Tuning a helical minibinder against a nematode globin

The starting design is an 82-residue minibinder that lays two helices against a helical face of its target, a globin domain-containing protein from Rhabditomorpha.

Target sequence: MEDLHLTSEEKDMIKRSWKVLQKNLNQTAICIFEMIFTQSPDAKQLFPFMRISQSTKSREMEFHALRFMQVLESVVKFLNDPTMLNPLCDNLGRIHGRLSETRGFRTHHWSVFVECTLFHLRRVLAKENEFSELQLLDQTILCWRSILLALIERMKKFDEAPIVLLRAFSTH

Starting binder: MNLEKMSPKEVKEYFNAAQDFLLDRVDDYYKEHKDEEALDLMDKIQYAFFDFLAGGGTEEGKKKLLEAIDEEEIEKLIKKVA

This is the structural model for those sequences.
């Protein structure tokens, strides 16, 4: 998270937008993941719960989607010291690096995730009078894009090397 | 037993190792045995550990984590799927 550099004005935009977004976190999170699965159906294989009953699948998808929104909430909470989230990002990166090896997680999944998230954040914010001006809305979404890219960059460091190296040394 | 005596960093290391061991093994165990309790416990472990990390991994967060997850439950699940 060392790459995340927001001005005081940009931090204020994020905090104000979060007040809007947190009103409907569950619904927004579900919409994001439904769009991901529509645009990239192969992403369904990344979630073990997608193999279970439809009712269990819906519950587990809802919990997972809400956990993603909790990551965003934590970034808002630690805007002044985002490196406090490095252990969370590293844990998530290890999980996703494992999925690259076992379930076919690929680089395009990160891109689909970013696009679907930003689409729904913009959709929700655009309904509020505070964000009705296009320039403010665009600037706010660019700030959220910077946050998402910083999270992903931290998590991606485990896609390419660390798990394989750890396994090689562990078998020693 | 003695996760409570460990620092937040040491608790983080324990849960990282447990999660690394359990992730694929619980999935494989479920495919063979259809043990929904094992899946539920794995989810409980993952979500409680997530909450700890998302809160910044503080001493207070450690106390809440260890109240949510019994160390014996983790070791029992490890033995079950080993």

On the binder's second helix, Tyr47, Phe50 and Leu53 cover a stretch of the target running from Phe63 to Asn91, with Phe49 at the margin. Binder Asp51 forms a salt bridge with target Arg67, and binder Ala54 has a backbone hydrogen bond with target Ser74. The first helix adds Gln19 and Leu23. All structures and binding effects here are computed, and would take experiments to confirm. Each round is compared with the template, the best design up to that point.

The first round is Phe50→Tyr/Leu53→Lys. Phe50 nestles among the target's Arg67, Gln70, Val71 and Leu88, while Leu53 rests on its Pro87, Leu88 and Asn91. Under these mutations, predicted affinity moves sharply downward. The model cannot place the binder reliably. A hydroxyl and a charge are probably costly to bury on this partly greasy surface, though either could be responsible.

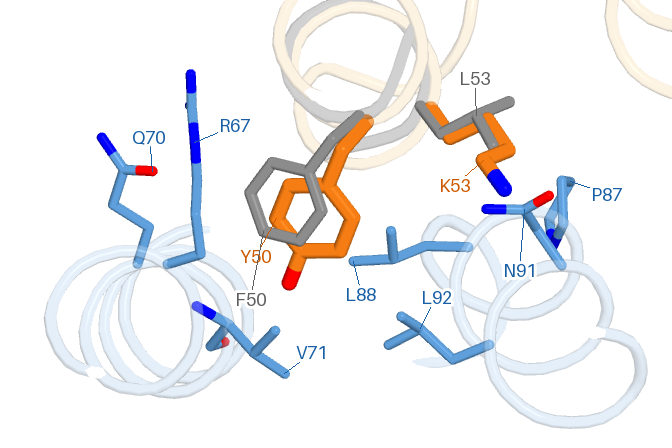
Phe50→Tyr/Leu53→Lys laid onto the template's pose near target Val71, Pro87 and Leu88, with old side chains in gray, new ones in orange and target residues in blue. The close-ups each come from a single predicted structure, whose polar contacts are dashed; a bond that most other predictions lack is treated as absent in the text.

Next comes Leu39→Ala/Phe50→Ala. Leu39 only grazes target Ile52, whereas Phe50 has its four partners. Were the binder to take on both alanines, the expected result would be a loss of binding. Again no dependable pose emerges. Removing the well-surrounded ring seems the likelier cause, since a methyl group cannot fill its space.

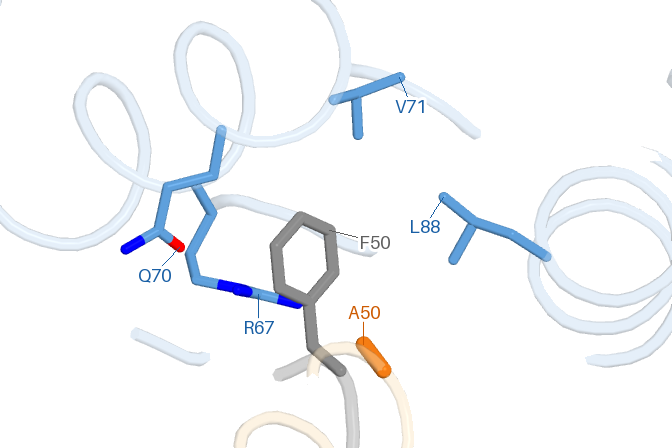
Phe50→Ala beside target Arg67, Gln70, Val71 and Leu88.

Gln19→Glu alters a side chain that hydrogen bonds to target Asn91. Per the model, it probably boosts affinity, and it enters the template. Glu19 keeps that bond, so the contacts alone do not explain the gain. Its negative charge may suit a region of the target that carries Arg94 and Arg98.

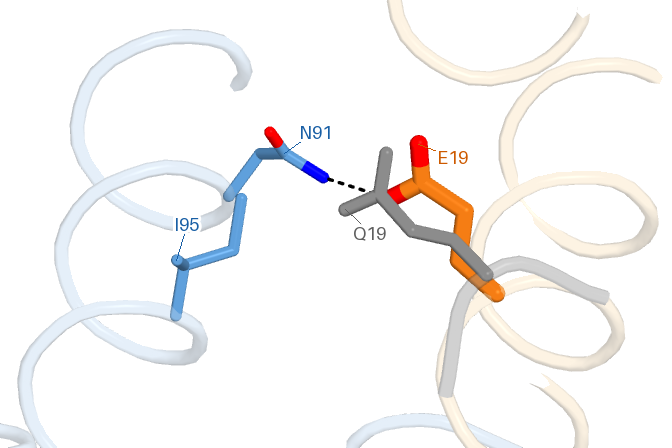
Gln19→Glu with target Asn91 and Ile95.

In Tyr47→Trp/Gly56→Asp, the tyrosine lies against target Phe63 and Arg67, and the loop glycine brushes target Phe78 and Met84. Under this pair, computed affinity falls steeply. No trustworthy pose is found. Tryptophan may be too bulky, or aspartate may be unwelcome beside two hydrophobic residues.

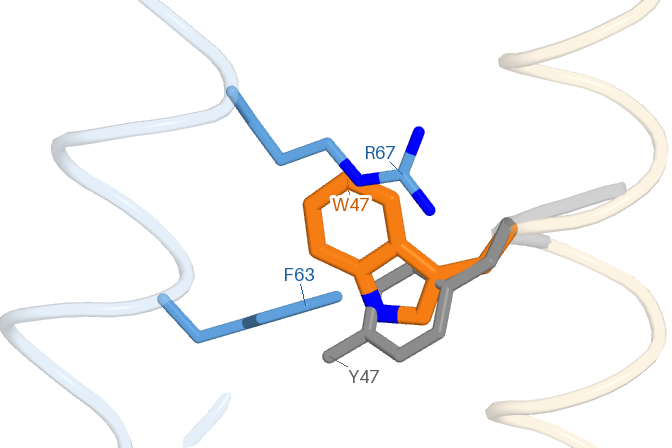
Tyr47→Trp laid onto the template's pose, next to target Phe63 and Arg67.

Gly55→Leu adds a side chain at the end of the second helix, where the glycine just reaches target Lys77 and Phe78. Were the binder to adopt it, predicted binding would weaken. Leucine makes only the same faint contacts, and the binder changes position. The bulk perhaps nudges the helix aside without finding a pocket.

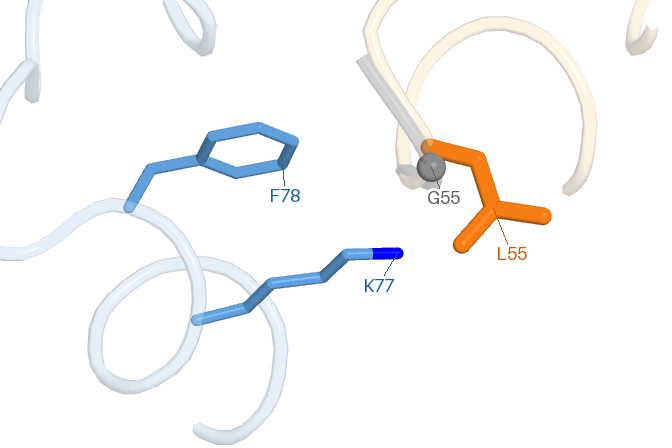
Gly55→Leu near target Lys77 and Phe78.

Asp43→Asn/Tyr47→Leu follows. Asp43 has no consistent partner in the current template, and Tyr47 still leans on target Phe63 and Arg67. Per the model, the pair probably lowers affinity. The pose moves, Asn43 skims target Glu60, and Leu47 loses Phe63 while hardly reaching Arg67. Leucine may be a poor substitute for a flat ring that can lie along an arginine.

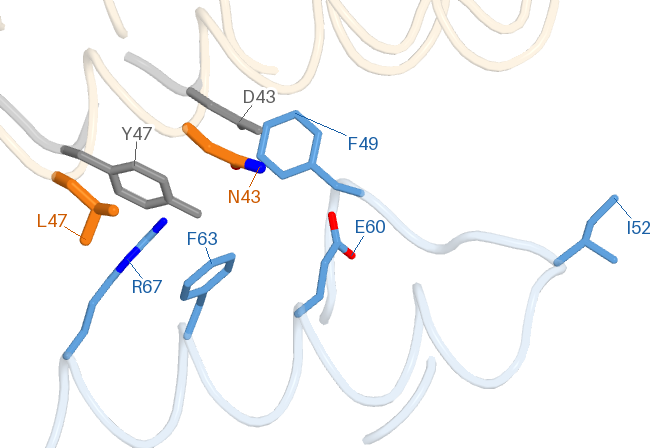
Asp43→Asn/Tyr47→Leu with target Glu60, Phe63 and Arg67.

Glu36→Asp/Leu39→Ala shortens two residues that lightly touch the target's Gln54 and Arg51, respectively. Under these mutations, predicted affinity stays about level, and the template is kept. Neither new residue holds a contact, so this edge appears to contribute little. That also points toward Phe50 as the cause of the earlier double-alanine loss.

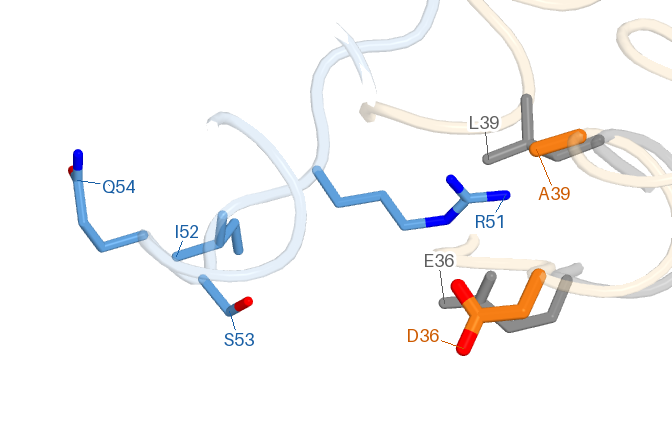
Glu36→Asp/Leu39→Ala near target Arg51, Ile52, Ser53 and Gln54.

Lys9→Glu/Phe49→Leu combines a position with no regular target contact and one that just meets target Asn91. Were the binder to take on both, the model would expect an improvement in binding, so both are carried forward. Glu9 has no steady partner either, and Leu49 grazes Asn91 as before. The contacts offer no explanation, and neither mutation can be credited alone.

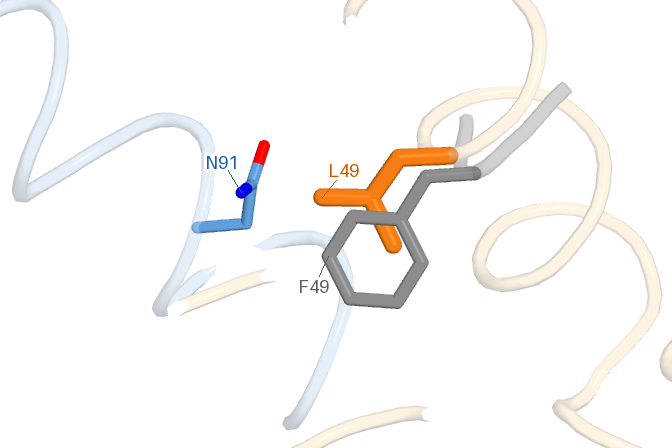
Phe49→Leu beside target Asn91.

Glu19→Val/Leu23→Tyr changes the first helix. Glu19 now sits against target Ile95 as well as bonding to Asn91, and Leu23 lies along target Arg98. Per the model, the pair probably cuts affinity heavily. Val19 only brushes Asn91 and Arg94, while Tyr23 spreads over Arg94, Gly97 and Arg98 in an altered pose.

New contacts appear, including a salt bridge from binder Asp27 to Arg98. But binder Asn16 loses its hydrogen bonds to Asn91 and Arg94, and binder Asp20 its backbone bond with Arg98. The additions apparently cannot make up for the broken polar network.

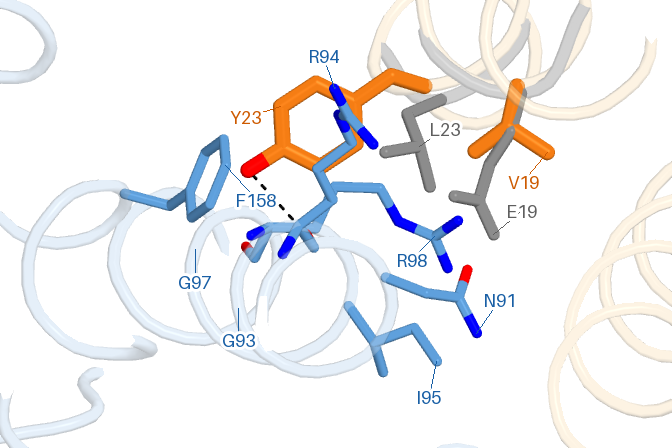
Glu19→Val/Leu23→Tyr near target Asn91, Arg94, Ile95 and Arg98, with the old binder laid onto the new pose.

Tyr47→Leu/Leu49→Gln again replaces the ring on target Phe63 and Arg67, this time along with the leucine at the edge of Asn91. Under this combination, modelled affinity moves downward. Leu47 scarcely meets Arg67, and Gln49 remains marginal. As the binder shifts, its Asp51 loses the salt bridge to Arg67 and its Phe50 loses a contact with target Leu92. Both variants carrying Leu47 have fared worse, which suggests the tyrosine helps seat this helix.

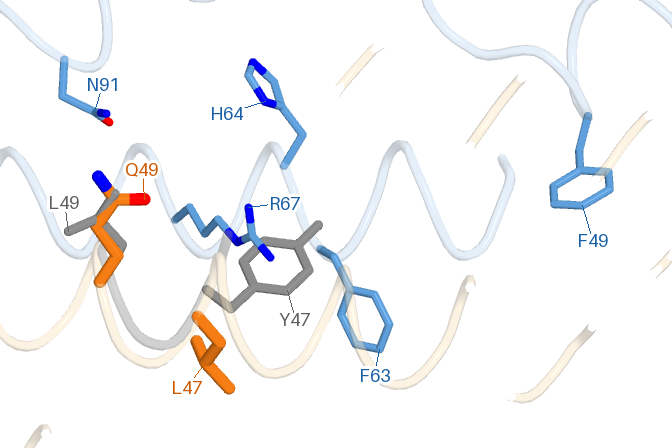
Tyr47→Leu/Leu49→Gln with target Phe63, Arg67 and Asn91.

Glu19→Gln/Leu39→Lys restores the original amide at the position touching target Asn91 and Ile95, and replaces a leucine that now has no stable contact. Were the binder changed this way, it would be predicted to bind less well. Gln19 keeps Ile95 but here makes no bond to Asn91, and binder Asn16 loses its bond to target Arg94. Lys39 finds no partner. The result fits the earlier preference for glutamate at 19, although the lysine may contribute.

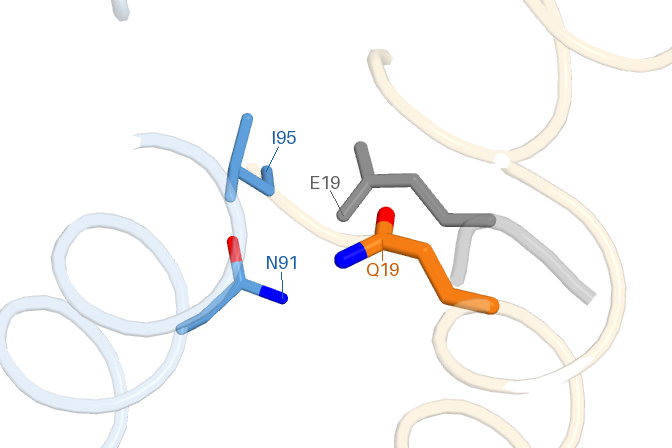
Glu19→Gln with target Asn91 and Ile95.

Leu23→Glu puts an acid in place of the leucine resting on target Arg98. Per the model, it probably lowers affinity by a wide margin. Glu23 does form a salt bridge with Arg98, but the pose changes. Binder Asp24 loses its own bridge to that arginine, Asp20 loses its backbone bond with it, and Phe50 parts from target Leu92. Leucine probably supports the arginine's hydrocarbon stem and leaves the charged tip to neighbouring acids, whereas glutamate competes with them.

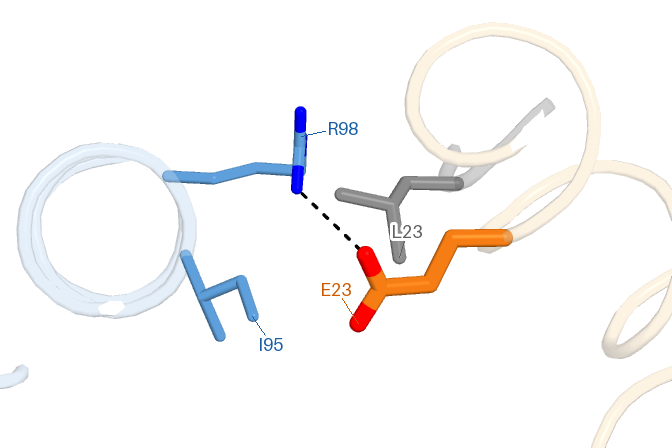
Leu23→Glu beside target Ile95 and Arg98.

In Asp20→Gln/Leu53→Phe, the aspartate has that backbone bond with target Arg98, and the leucine covers target Pro87, Leu88 and Asn91. Under the two mutations, predicted affinity drops a long way. Gln20 lies against target Arg94 and hydrogen bonds to it, and Phe53 retains the leucine's partners. Yet the binder moves, separating its Lys12 from Pro87 and breaking its Asn16 bond to Asn91. The larger ring may act as a wedge, or the missing charge may matter.

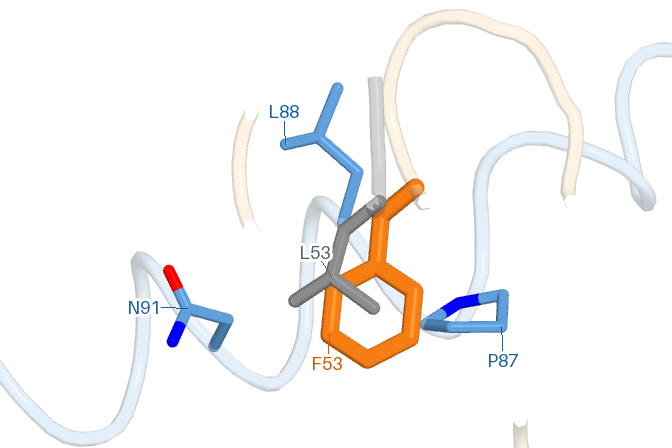
Leu53→Phe against target Pro87, Leu88 and Asn91.

Tyr14→Phe/Gly57→Met changes a first-helix residue and a loop residue, neither in steady contact with the target. Were the binder to take on this pair, computed binding would improve, and both join the template. Met57 reaches target Pro87, while Phe14 still has no target partner. The pose adjusts, giving up the contacts of binder Lys12 with Pro87 and Phe50 with Leu92. A flexible, nonpolar methionine against the proline ring is a plausible source of the gain, though it is not tested alone.

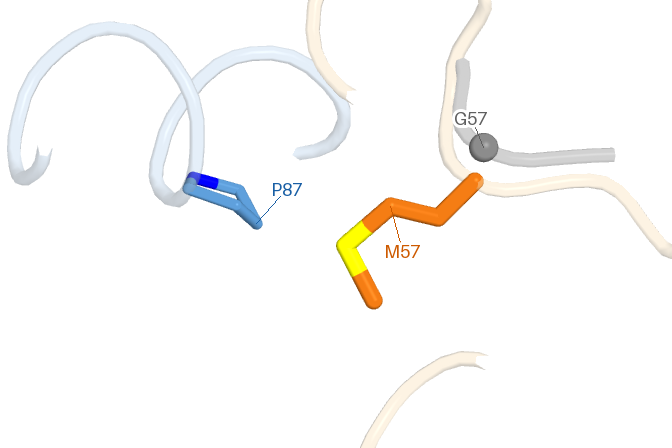
Gly57→Met next to target Pro87.

Asp20→Glu/Ala54→Trp enlarges two interface residues. Asp20 now has a salt bridge to target Arg94 alongside its backbone bond with Arg98, and Ala54 has its backbone bond with target Ser74. Per the model, the pair probably reduces affinity severely. No convincing pose remains. There is likely no room for tryptophan where the backbone comes so close, though the longer acid could also upset the arginine contacts.

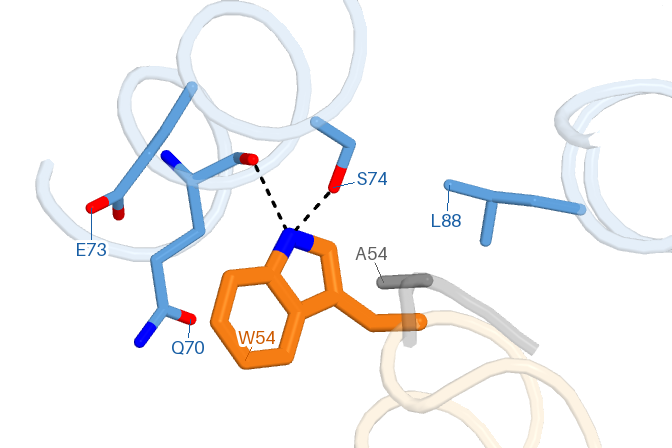
Ala54→Trp near target Gln70, Glu73, Ser74 and Leu88.

The best design overall carries Lys9→Glu/Tyr14→Phe/Gln19→Glu/Phe49→Leu/Gly57→Met. It is predicted to bind far better than the start, and the model is confident of its interface.

Final binder: MNLEKMSPEEVKEFFNAAEDFLLDRVDDYYKEHKDEEALDLMDKIQYALFDFLAGGMTEEGKKKLLEAIDEEEIEKLIKKVA

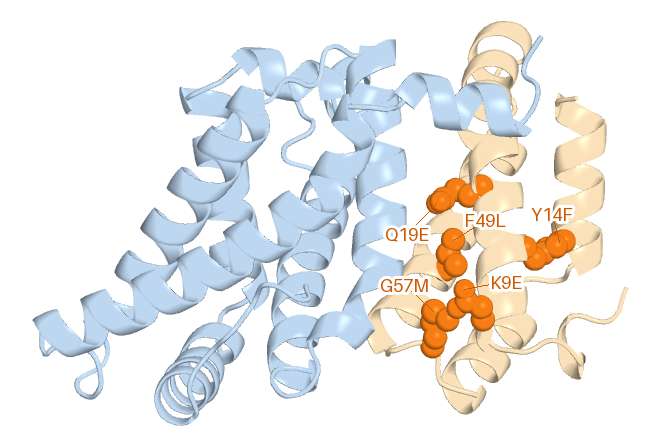
The final complex, with the target in pale blue, the binder in pale orange and side chains that differ from the start as orange spheres.

For this target, the predictions favor a polar, acidic first helix. Binder Asn16 and Glu19 hydrogen bond to target Asn91, with Asn16 also bonding to Arg94. Binder Asp20, Asp24 and Asp27 pair with target Arg94, Arg98 and Arg103, respectively. Position 23 does best as leucine, even with a positive charge beside it.

On the second helix, they favor a close hydrophobic fit: binder Phe50 on target Val71 and Leu88, Leu53 on Pro87 and Leu88, and Tyr47 with Asp51 at Arg67. Small residues suit binder positions 54 and 55, and methionine at 57 can extend the contact with Pro87. The changes to avoid, many tested only in pairs, are polar or shrunken replacements at Phe50, charge or extra bulk at Leu53, leucine or tryptophan at Tyr47, large side chains at the helix end, and new contacts that come at the expense of the network around the target's Asn91, Arg94 and Arg98.